Engineer: The binder covers a patch of strands and neighbouring loops, rich in aromatic and polar side chains, on a DUF3577 domain-containing protein from Gammaproteobacteria.

The target is: MSKPTENTTTSSATAENNRYFNEYANGIGYLNSIREFGAEGKPERYAAQVSVIQGPADNVHYEYHDLVISSETVLGVVLEHREAIEAEDANVLIRFNMANPRAKAFIYKQGERAGELGAAIGGFLTRIHSMKINGELVYEDQRTFDDHEGTPQVANG

The starting minibinder is: SDAARDEMERRASQFFSVRKEALALLARRAARGHDPSDHATSQELLQAINGTKLKINEFKARGYAGPSDEANLELARELVREAKQVRALMRELQ

In silico complex, binder last:
Amino acid sequence: MSKPTENTTTSSATAENNRYFNEYANGIGYLNSIREFGAEGKPERYAAQVSVIQGPADNVHYEYHDLVISSETVLGVVLEHREAIEAEDANVLIRFNMANPRAKAFIYKQGERAGELGAAIGGFLTRIHSMKINGELVYEDQRTFDDHEGTPQVANG
Amino acid sequence: SDAARDEMERRASQFFSVRKEALALLARRAARGHDPSDHATSQELLQAINGTKLKINEFKARGYAGPSDEANLELARELVREAKQVRALMRELQ
Repeated sequence: MSKPTENTTTSSATAENNRYFNEYANGIGYLNSIREFGAEGKPERYAAQVSVIQGPADNVHYEYHDLVISSETVLGVVLEHREAIEAEDANVLIRFNMANPRAKAFIYKQGERAGELGAAIGGFLTRIHSMKINGELVYEDQRTFDDHEGTPQVANG
Repeated sequence: SDAARDEMERRASQFFSVRKEALALLARRAARGHDPSDHATSQELLQAINGTKLKINEFKARGYAGPSDEANLELARELVREAKQVRALMRELQ
């Protein structure tokens, strides 16, 4: 009933009413594999396994990330280089952005850590700034502003 | 020595073969509508195959002067243990 006035305010009001709360992070890590996932009868989805580098340069450690690839730009880059990403003799290093990190816990079943809690960090891989394969730059995002393509945004419906 | 390096490289090659099998298994499970990221065993498997790949590649990259025999044999033994761990996880998923 108040549609026209609220539609004029609606750019602001729709943005306010449809806000998503997103958390953003960025990092450097090794992109080690791509996995498919999804439900029967739905389009196939992809996730990137990234070992994110943390800690002091002379004593780094890795935090395992399992990031849904929801950006078509990122997916195109990743699939173009999939053979190299999964090859035994390649280190694929990415500088990247992600959204909405969350811990996914599990209990180790095998190895020296059997019975211990482990975790992988879930979220969305929203941007690859650069990709190097064995030190050679093979992709660089030329956009000069932040782009959160593939993060949850204002929902229509 | 050449023998120690050859043993490490043999075990690395064997591990990468096991990793390739693991990735194929996960792809087949995904085709049946399963989501590997929602299954604890799948997450552990992915961490094992990718963490060990990183370890192998860092070992190879670091050795400008070449790793010692002790280092090569130590990695070779670790790769045997890692392959067994990975195969056990794969059996749980099959």

How do they meet?

Analyst: The binder's second helix lies across the strands, with its first and third helices touching the edges. All structures and effects here come from computed predictions, not measurements. Each design is compared with the reference, the best so far, which is initially the starting sequence.

Engineer: What does Arg19Lys/Glu44Arg/Glu92Asp do? Arg19 hydrogen-bonds to the target backbone at Asn32 and Glu86. Glu44 meets the target's Phe106, Tyr108, Lys109 and Gln110, while Glu92 salt-bridges to Lys109 and bonds to Gln110.

Analyst: It ranks far lower, and no reliable binding arrangement emerges. Reversing one acid and shortening another beside the target's positive Lys109 may be costly, though the three edits cannot be separated.

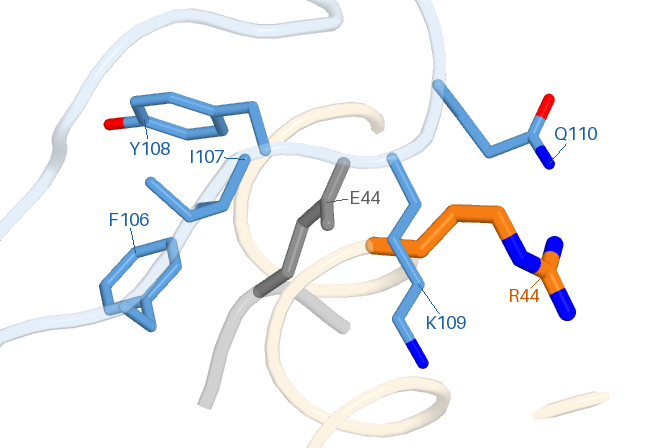
Glu44Arg is overlaid on the reference pose near target Phe106, Tyr108 and Lys109, with the old side chain gray, the new one orange and target residues blue. In every panel, a dashed line is a polar contact in that particular model; a bond that most other predictions lack is treated as absent in the text.

Engineer: And Leu46Glu/Asn50Ser? Leu46 rests against target Gln49, and Asn50 touches target Asn32 and hydrogen-bonds to Ser33.

Analyst: The predicted effect is strongly negative. Glu46 reaches the target's Arg35 and bonds to Gln49, while Ser50 bonds to Asn32 instead of Ser33. Farther away, binder Thr41, Gln85 and Leu89 lose their contacts with target Lys109 and Gln110, which may outweigh the new bonds.

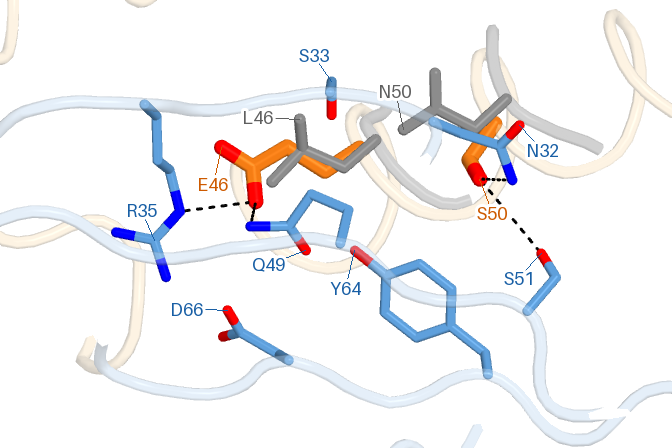
Leu46Glu/Asn50Ser is shown with target Asn32, Ser33, Arg35 and Gln49.

Engineer: What about Leu46Arg/Glu58Ala? Leu46 again starts against target Gln49, and Glu58 hydrogen-bonds to target Tyr62.

Analyst: This is expected to hurt badly. Arg46 puts a positive charge beside the target's Arg35, Ala58 makes no lasting contact, and binder Gln43 loses its bond to target Asp66. Repulsion and missing hydrogen bonds could both contribute.

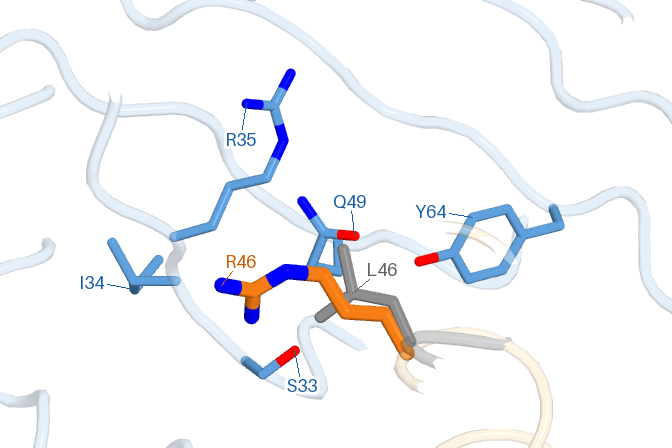
Leu46Arg appears beside target Ser33, Arg35 and Gln49.

Engineer: How does Ser17Ala/Gln85Asp fare? Ser17 has no regular partner on the target, while Gln85 lies against its Gln110 and Gly111.

Analyst: It ranks higher and becomes the reference, carrying both edits forward. Ala17 stays off the target, and Asp85 touches only Gln110, so the contacts do not explain the gain. Alanine might steady the first helix, or the acid might suit the loop bearing target Lys109.

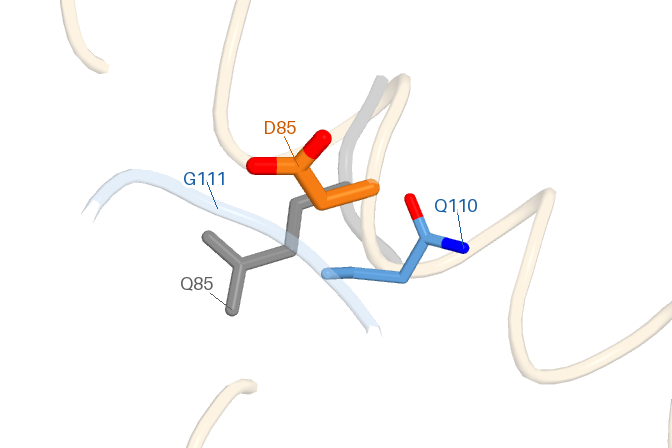
Gln85Asp is drawn with target Gln110 and Gly111.

Engineer: What happens with Ala40Phe/Asn50Gln/Gly51Tyr? Ala40 grazes target Phe106, Asn50 meets Asn32 and Ser33, and Gly51 skims Tyr64.

Analyst: The design ranks much lower, with no dependable placement on the target. All three side chains grow on the helix facing the strands, so crowding is a plausible cause.

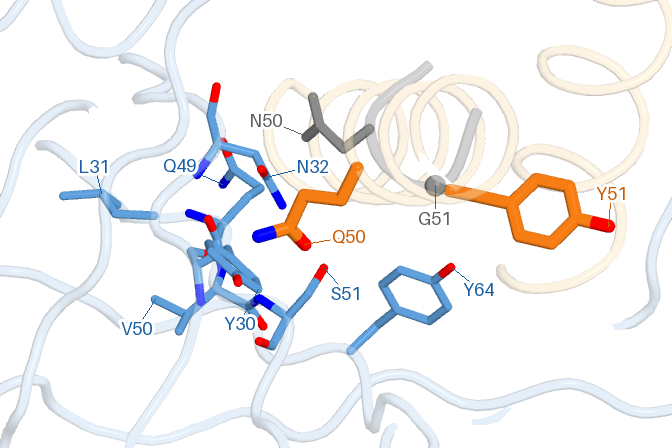
Asn50Gln/Gly51Tyr is superimposed on the reference pose near target Tyr30, Asn32 and Tyr64.

Engineer: And Leu23Val/Arg32Thr/Asp35Thr? Leu23 leans on target Glu86, Arg32 brushes target Glu40, and Asp35 sits in a binder loop without a steady partner.

Analyst: A large negative effect is predicted, and the docking is again uncertain. Valine and threonine branch near the backbone and suit helices less well than leucine and arginine, so the first helix may suffer.

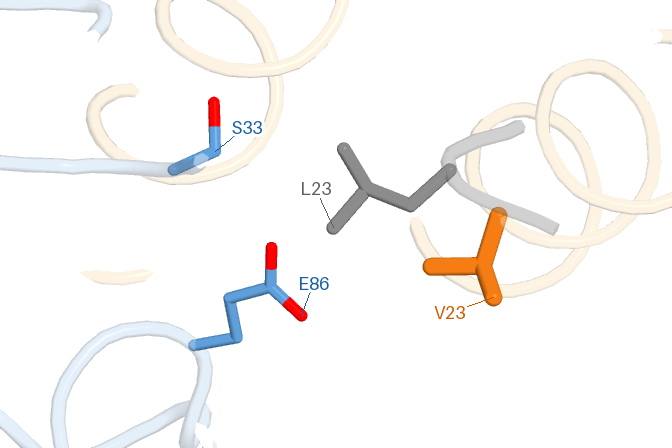
Leu23Val is placed on the reference pose beside target Ser33 and Glu86.

Engineer: What of Arg32Met/Glu44Ala? Arg32 has that faint contact with target Glu40. Glu44 lies against target Phe106, Tyr108 and Lys109 and bonds to the backbone of Lys109 and Gln110.

Analyst: It ranks far below the reference. Met32 has no stable contact, and Ala44 keeps the two aromatic neighbours but loses the backbone bonds. Binder Thr41 also lets go of target Lys109, and binder Gln47 of Phe106. Glutamate probably anchors this target loop as neither alanine nor arginine can, though neither edit appears alone.

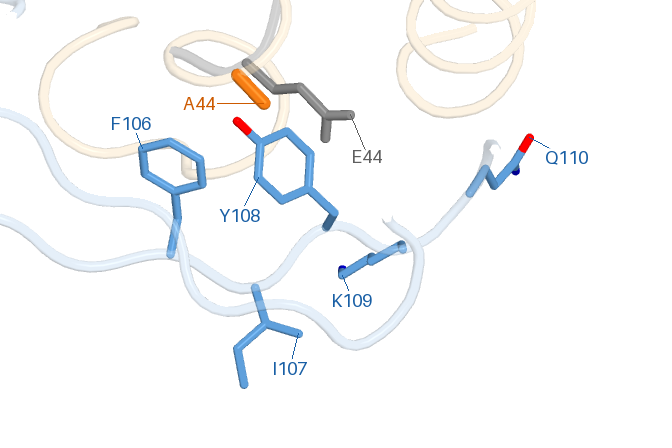
Glu44Ala is shown against target Phe106, Tyr108, Lys109 and Gln110.

Engineer: How about Gly33Lys/Asp35Thr/Lys53His? Gly33 passes lightly over target Gly38, Ala39 and Glu40, Asp35 has no steady partner, and Lys53 bonds to the backbone of target Ala90.

Analyst: These edits are expected to hurt considerably. The binder shifts, and none of the new residues holds a contact. Binder Arg19, Gln43 and Asn57 lose links to target Glu86, Asp66 and Asn91, respectively. Histidine may lack lysine's reach, or the binder's loop may need glycine's flexibility.

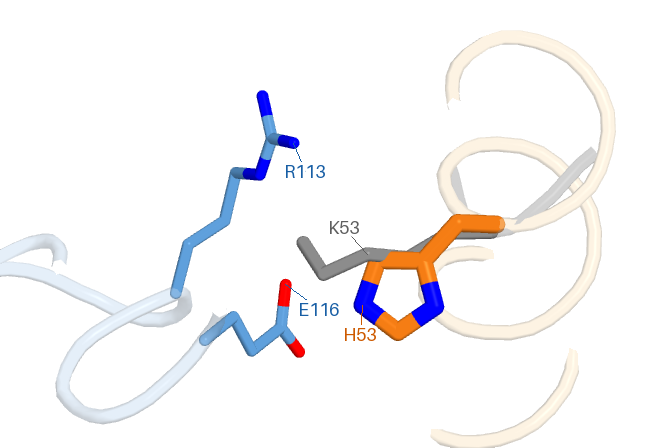
Lys53His is shown near target Arg113 and Glu116, with the old binder overlaid on the new pose.

Engineer: What does His39Phe/Leu46Tyr/Pro67Phe do? Neither His39 nor Pro67 consistently touches the target, and Leu46 contacts its Gln49.

Analyst: The predicted effect is positive, and all three edits enter the reference. Phe39 settles against target Lys104, and Tyr46 spans Arg35 and Gln49, while Phe67 remains off the target. Binder Gln43 gains target Ala120, and binder Ala30 moves from Glu36 to Arg35. Aromatic rings can lie along long, positively charged side chains, a plausible reason, though no single edit can take the credit.

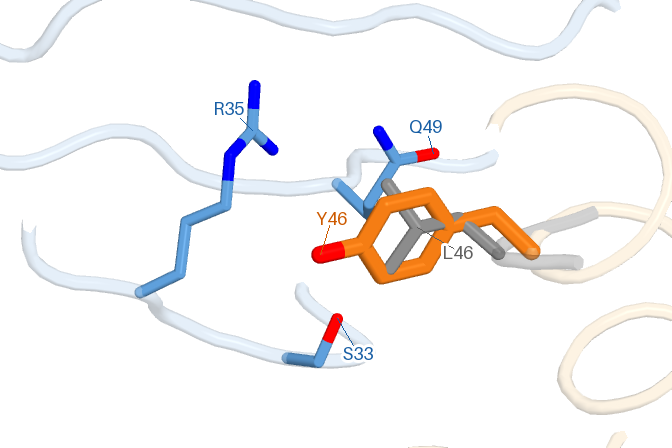
Leu46Tyr is drawn with target Ser33, Arg35 and Gln49.

Engineer: And Ala30Ile/Glu92Val? Ala30 now touches target Arg35, and Glu92 lies against target Lys109 in a salt bridge.

Analyst: It ranks much lower, and the binder finds no convincing position. Valine cannot form that salt bridge, and isoleucine may be too bulky beside Arg35.

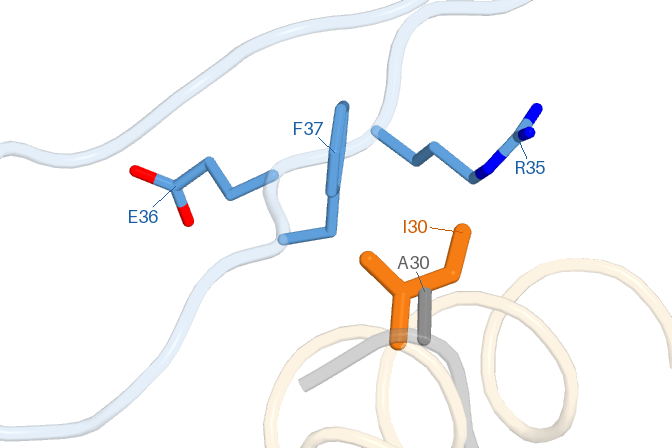
Ala30Ile is overlaid on the reference pose by target Arg35, Glu36 and Phe37.

Engineer: What about Leu23Val/Ala40Ile/Asp85Phe? In this reference, Leu23 grazes target Ser33, Ala40 touches Phe106 and Asp85 touches Gln110.

Analyst: The predicted effect is sharply negative. Val23 has no lasting contact, Ile40 stays against target Phe106, and Phe85 covers Gln110 and Gly111. Binder Phe39 gains target Asp66, but binder Thr41 and Glu44 lose contacts with Lys109, and Gln47 loses its bond to Tyr108. The added bulk may disturb the fit around that target loop.

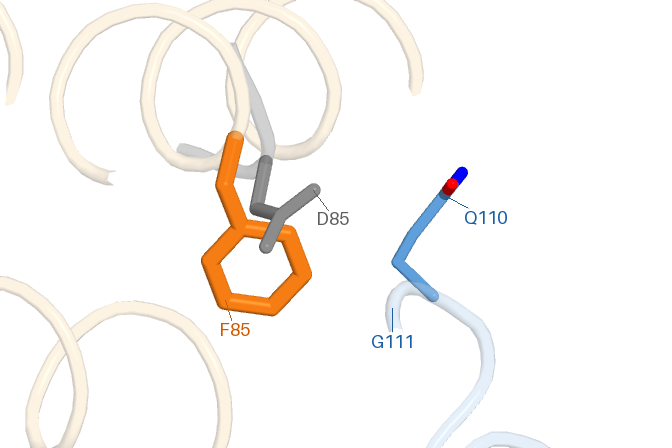
Asp85Phe appears beside target Gln110 and Gly111.

Engineer: How does Phe39Asn/Tyr46Glu/Asp85Gln compare? Phe39 rests on target Lys104, Tyr46 on Arg35 and Gln49, and Asp85 on Gln110.

Analyst: It is expected to hurt a great deal. Asn39 loses target Lys104, although Glu46 salt-bridges to Arg35 and bonds to Ser33, and Gln85 regains Gly111. Binder Pro36 and Ser37 pick up contacts, while Ala30 and Gln43 shed some. Apparently a salt bridge does not compensate for giving up both rings and Asp85.

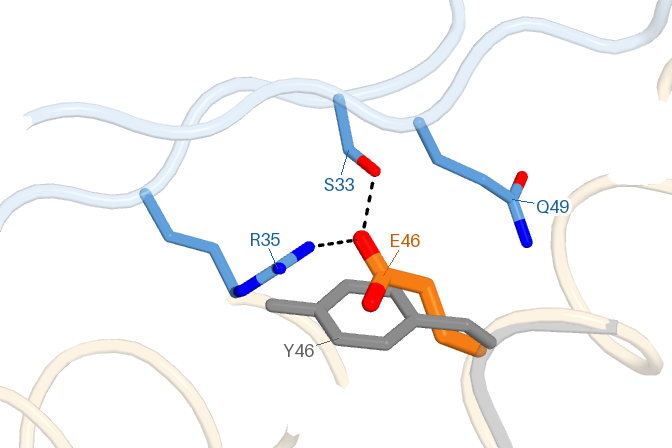
Tyr46Glu is shown with target Ser33, Arg35 and Gln49.

Engineer: What happens with Phe39Trp/Leu54Phe? Phe39 contacts target Lys104, and Leu54 sits against target Tyr30 and Tyr62.

Analyst: This design ranks lower. Trp39 keeps the target's Lys104, adds Phe106 and bonds to Asp66, while Phe54 trades Tyr62 for Asn32 and Ser51. Despite gains elsewhere, binder Gln43 loses its Asp66 bond and Ala40 leaves Phe106. The larger side chains may displace useful contacts.

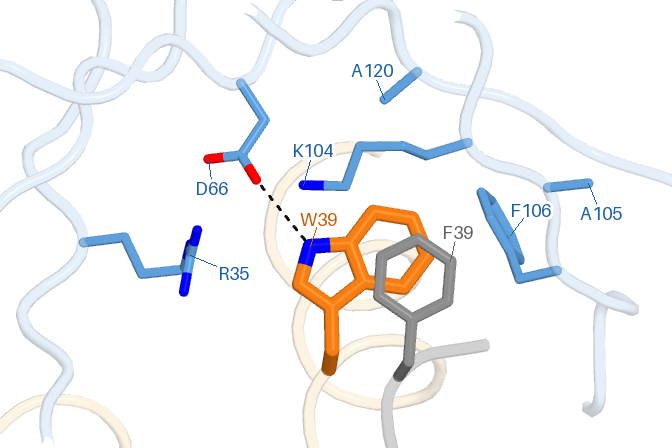
Phe39Trp is drawn among target Asp66, Lys104 and Phe106.

Engineer: And Ala31Lys/Asp35Glu? Ala31 only skims target Glu36 and Gly38, and Asp35 has no regular partner.

Analyst: The predicted effect is about neutral, so the reference stays. Lys31 forms a salt bridge with target Glu36, Glu35 remains unengaged, and binder Asp85 gains a bond to the backbone of target Gly111. A charge pair at the rim may add little because water competes for it.

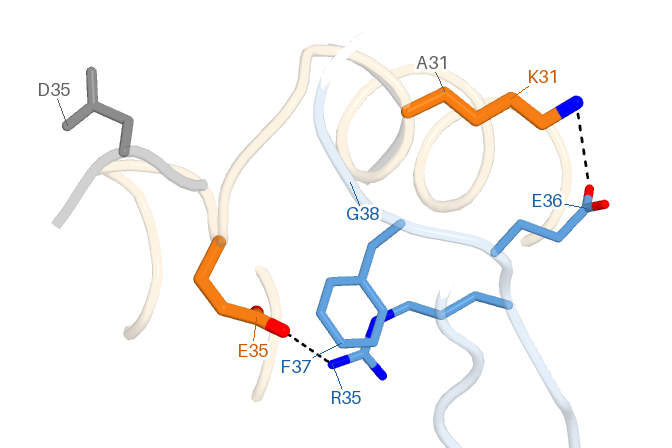
Ala31Lys/Asp35Glu is shown near target Arg35, Glu36 and Gly38.

Engineer: What of Tyr46Met/Glu58Tyr/Leu89Val? Tyr46 covers target Arg35 and Gln49, Glu58 bonds to Tyr62, and Leu89 touches Gln110.

Analyst: It ranks far lower. Met46 keeps only Gln49, Tyr58 makes no steady contact, and Val89 still touches Gln110. Binder Arg81 gains a salt bridge with target Glu112, but binder Ala30 slips from Arg35 to Glu36. Uncovering Arg35 and losing the Tyr62 bond are likely costs.

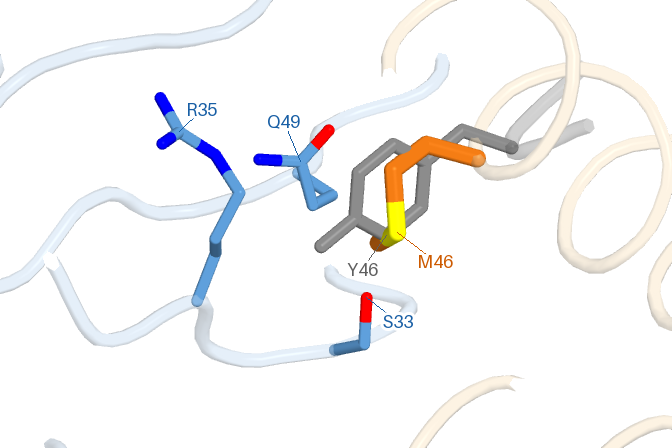
Tyr46Met appears with target Ser33, Arg35 and Gln49.

Engineer: Which design is best overall?

Analyst: The one carrying Ser17Ala/His39Phe/Leu46Tyr/Pro67Phe/Gln85Asp. It ranks higher than the start and its interface is predicted with confidence, though real binding is unknown.

Its sequence is: SDAARDEMERRASQFFAVRKEALALLARRAARGHDPSDFATSQELYQAINGTKLKINEFKARGYAGFSDEANLELARELVREAKDVRALMRELQ

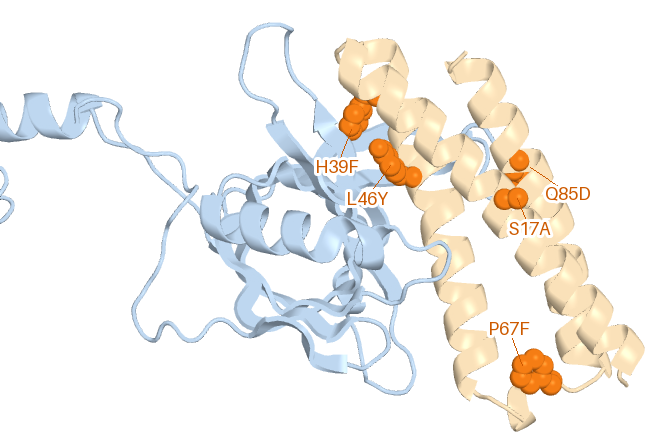
The final complex shows the target in pale blue, the binder in pale orange and side chains that differ from the start as orange spheres.

Engineer: What does this target want from a binder?

Analyst: The predictions favor a central helix with aromatic side chains, Phe39 and Tyr46, against the target's Lys104 and Arg35. Along that helix, polar Gln43 and Gln47 bond to target Asp66 and Tyr108, Asn50 meets Asn32, and Leu54 fits against Tyr30 and Tyr62. Long, charged Arg19 and Lys53 reach the target backbone, and Glu58 bonds to Tyr62. Around target Lys109 and Gln110, they favor the binder's acidic Glu44, Asp85 and Glu92, supported by Thr41 and Leu89.

They disfavor removing those acids, placing either charge at binder position 46, or adding bulk at binder positions 30, 40, 51 and 54. Since every design combines edits, these preferences are inferences. Throughout, extra contacts offer little predicted benefit when established ones are lost.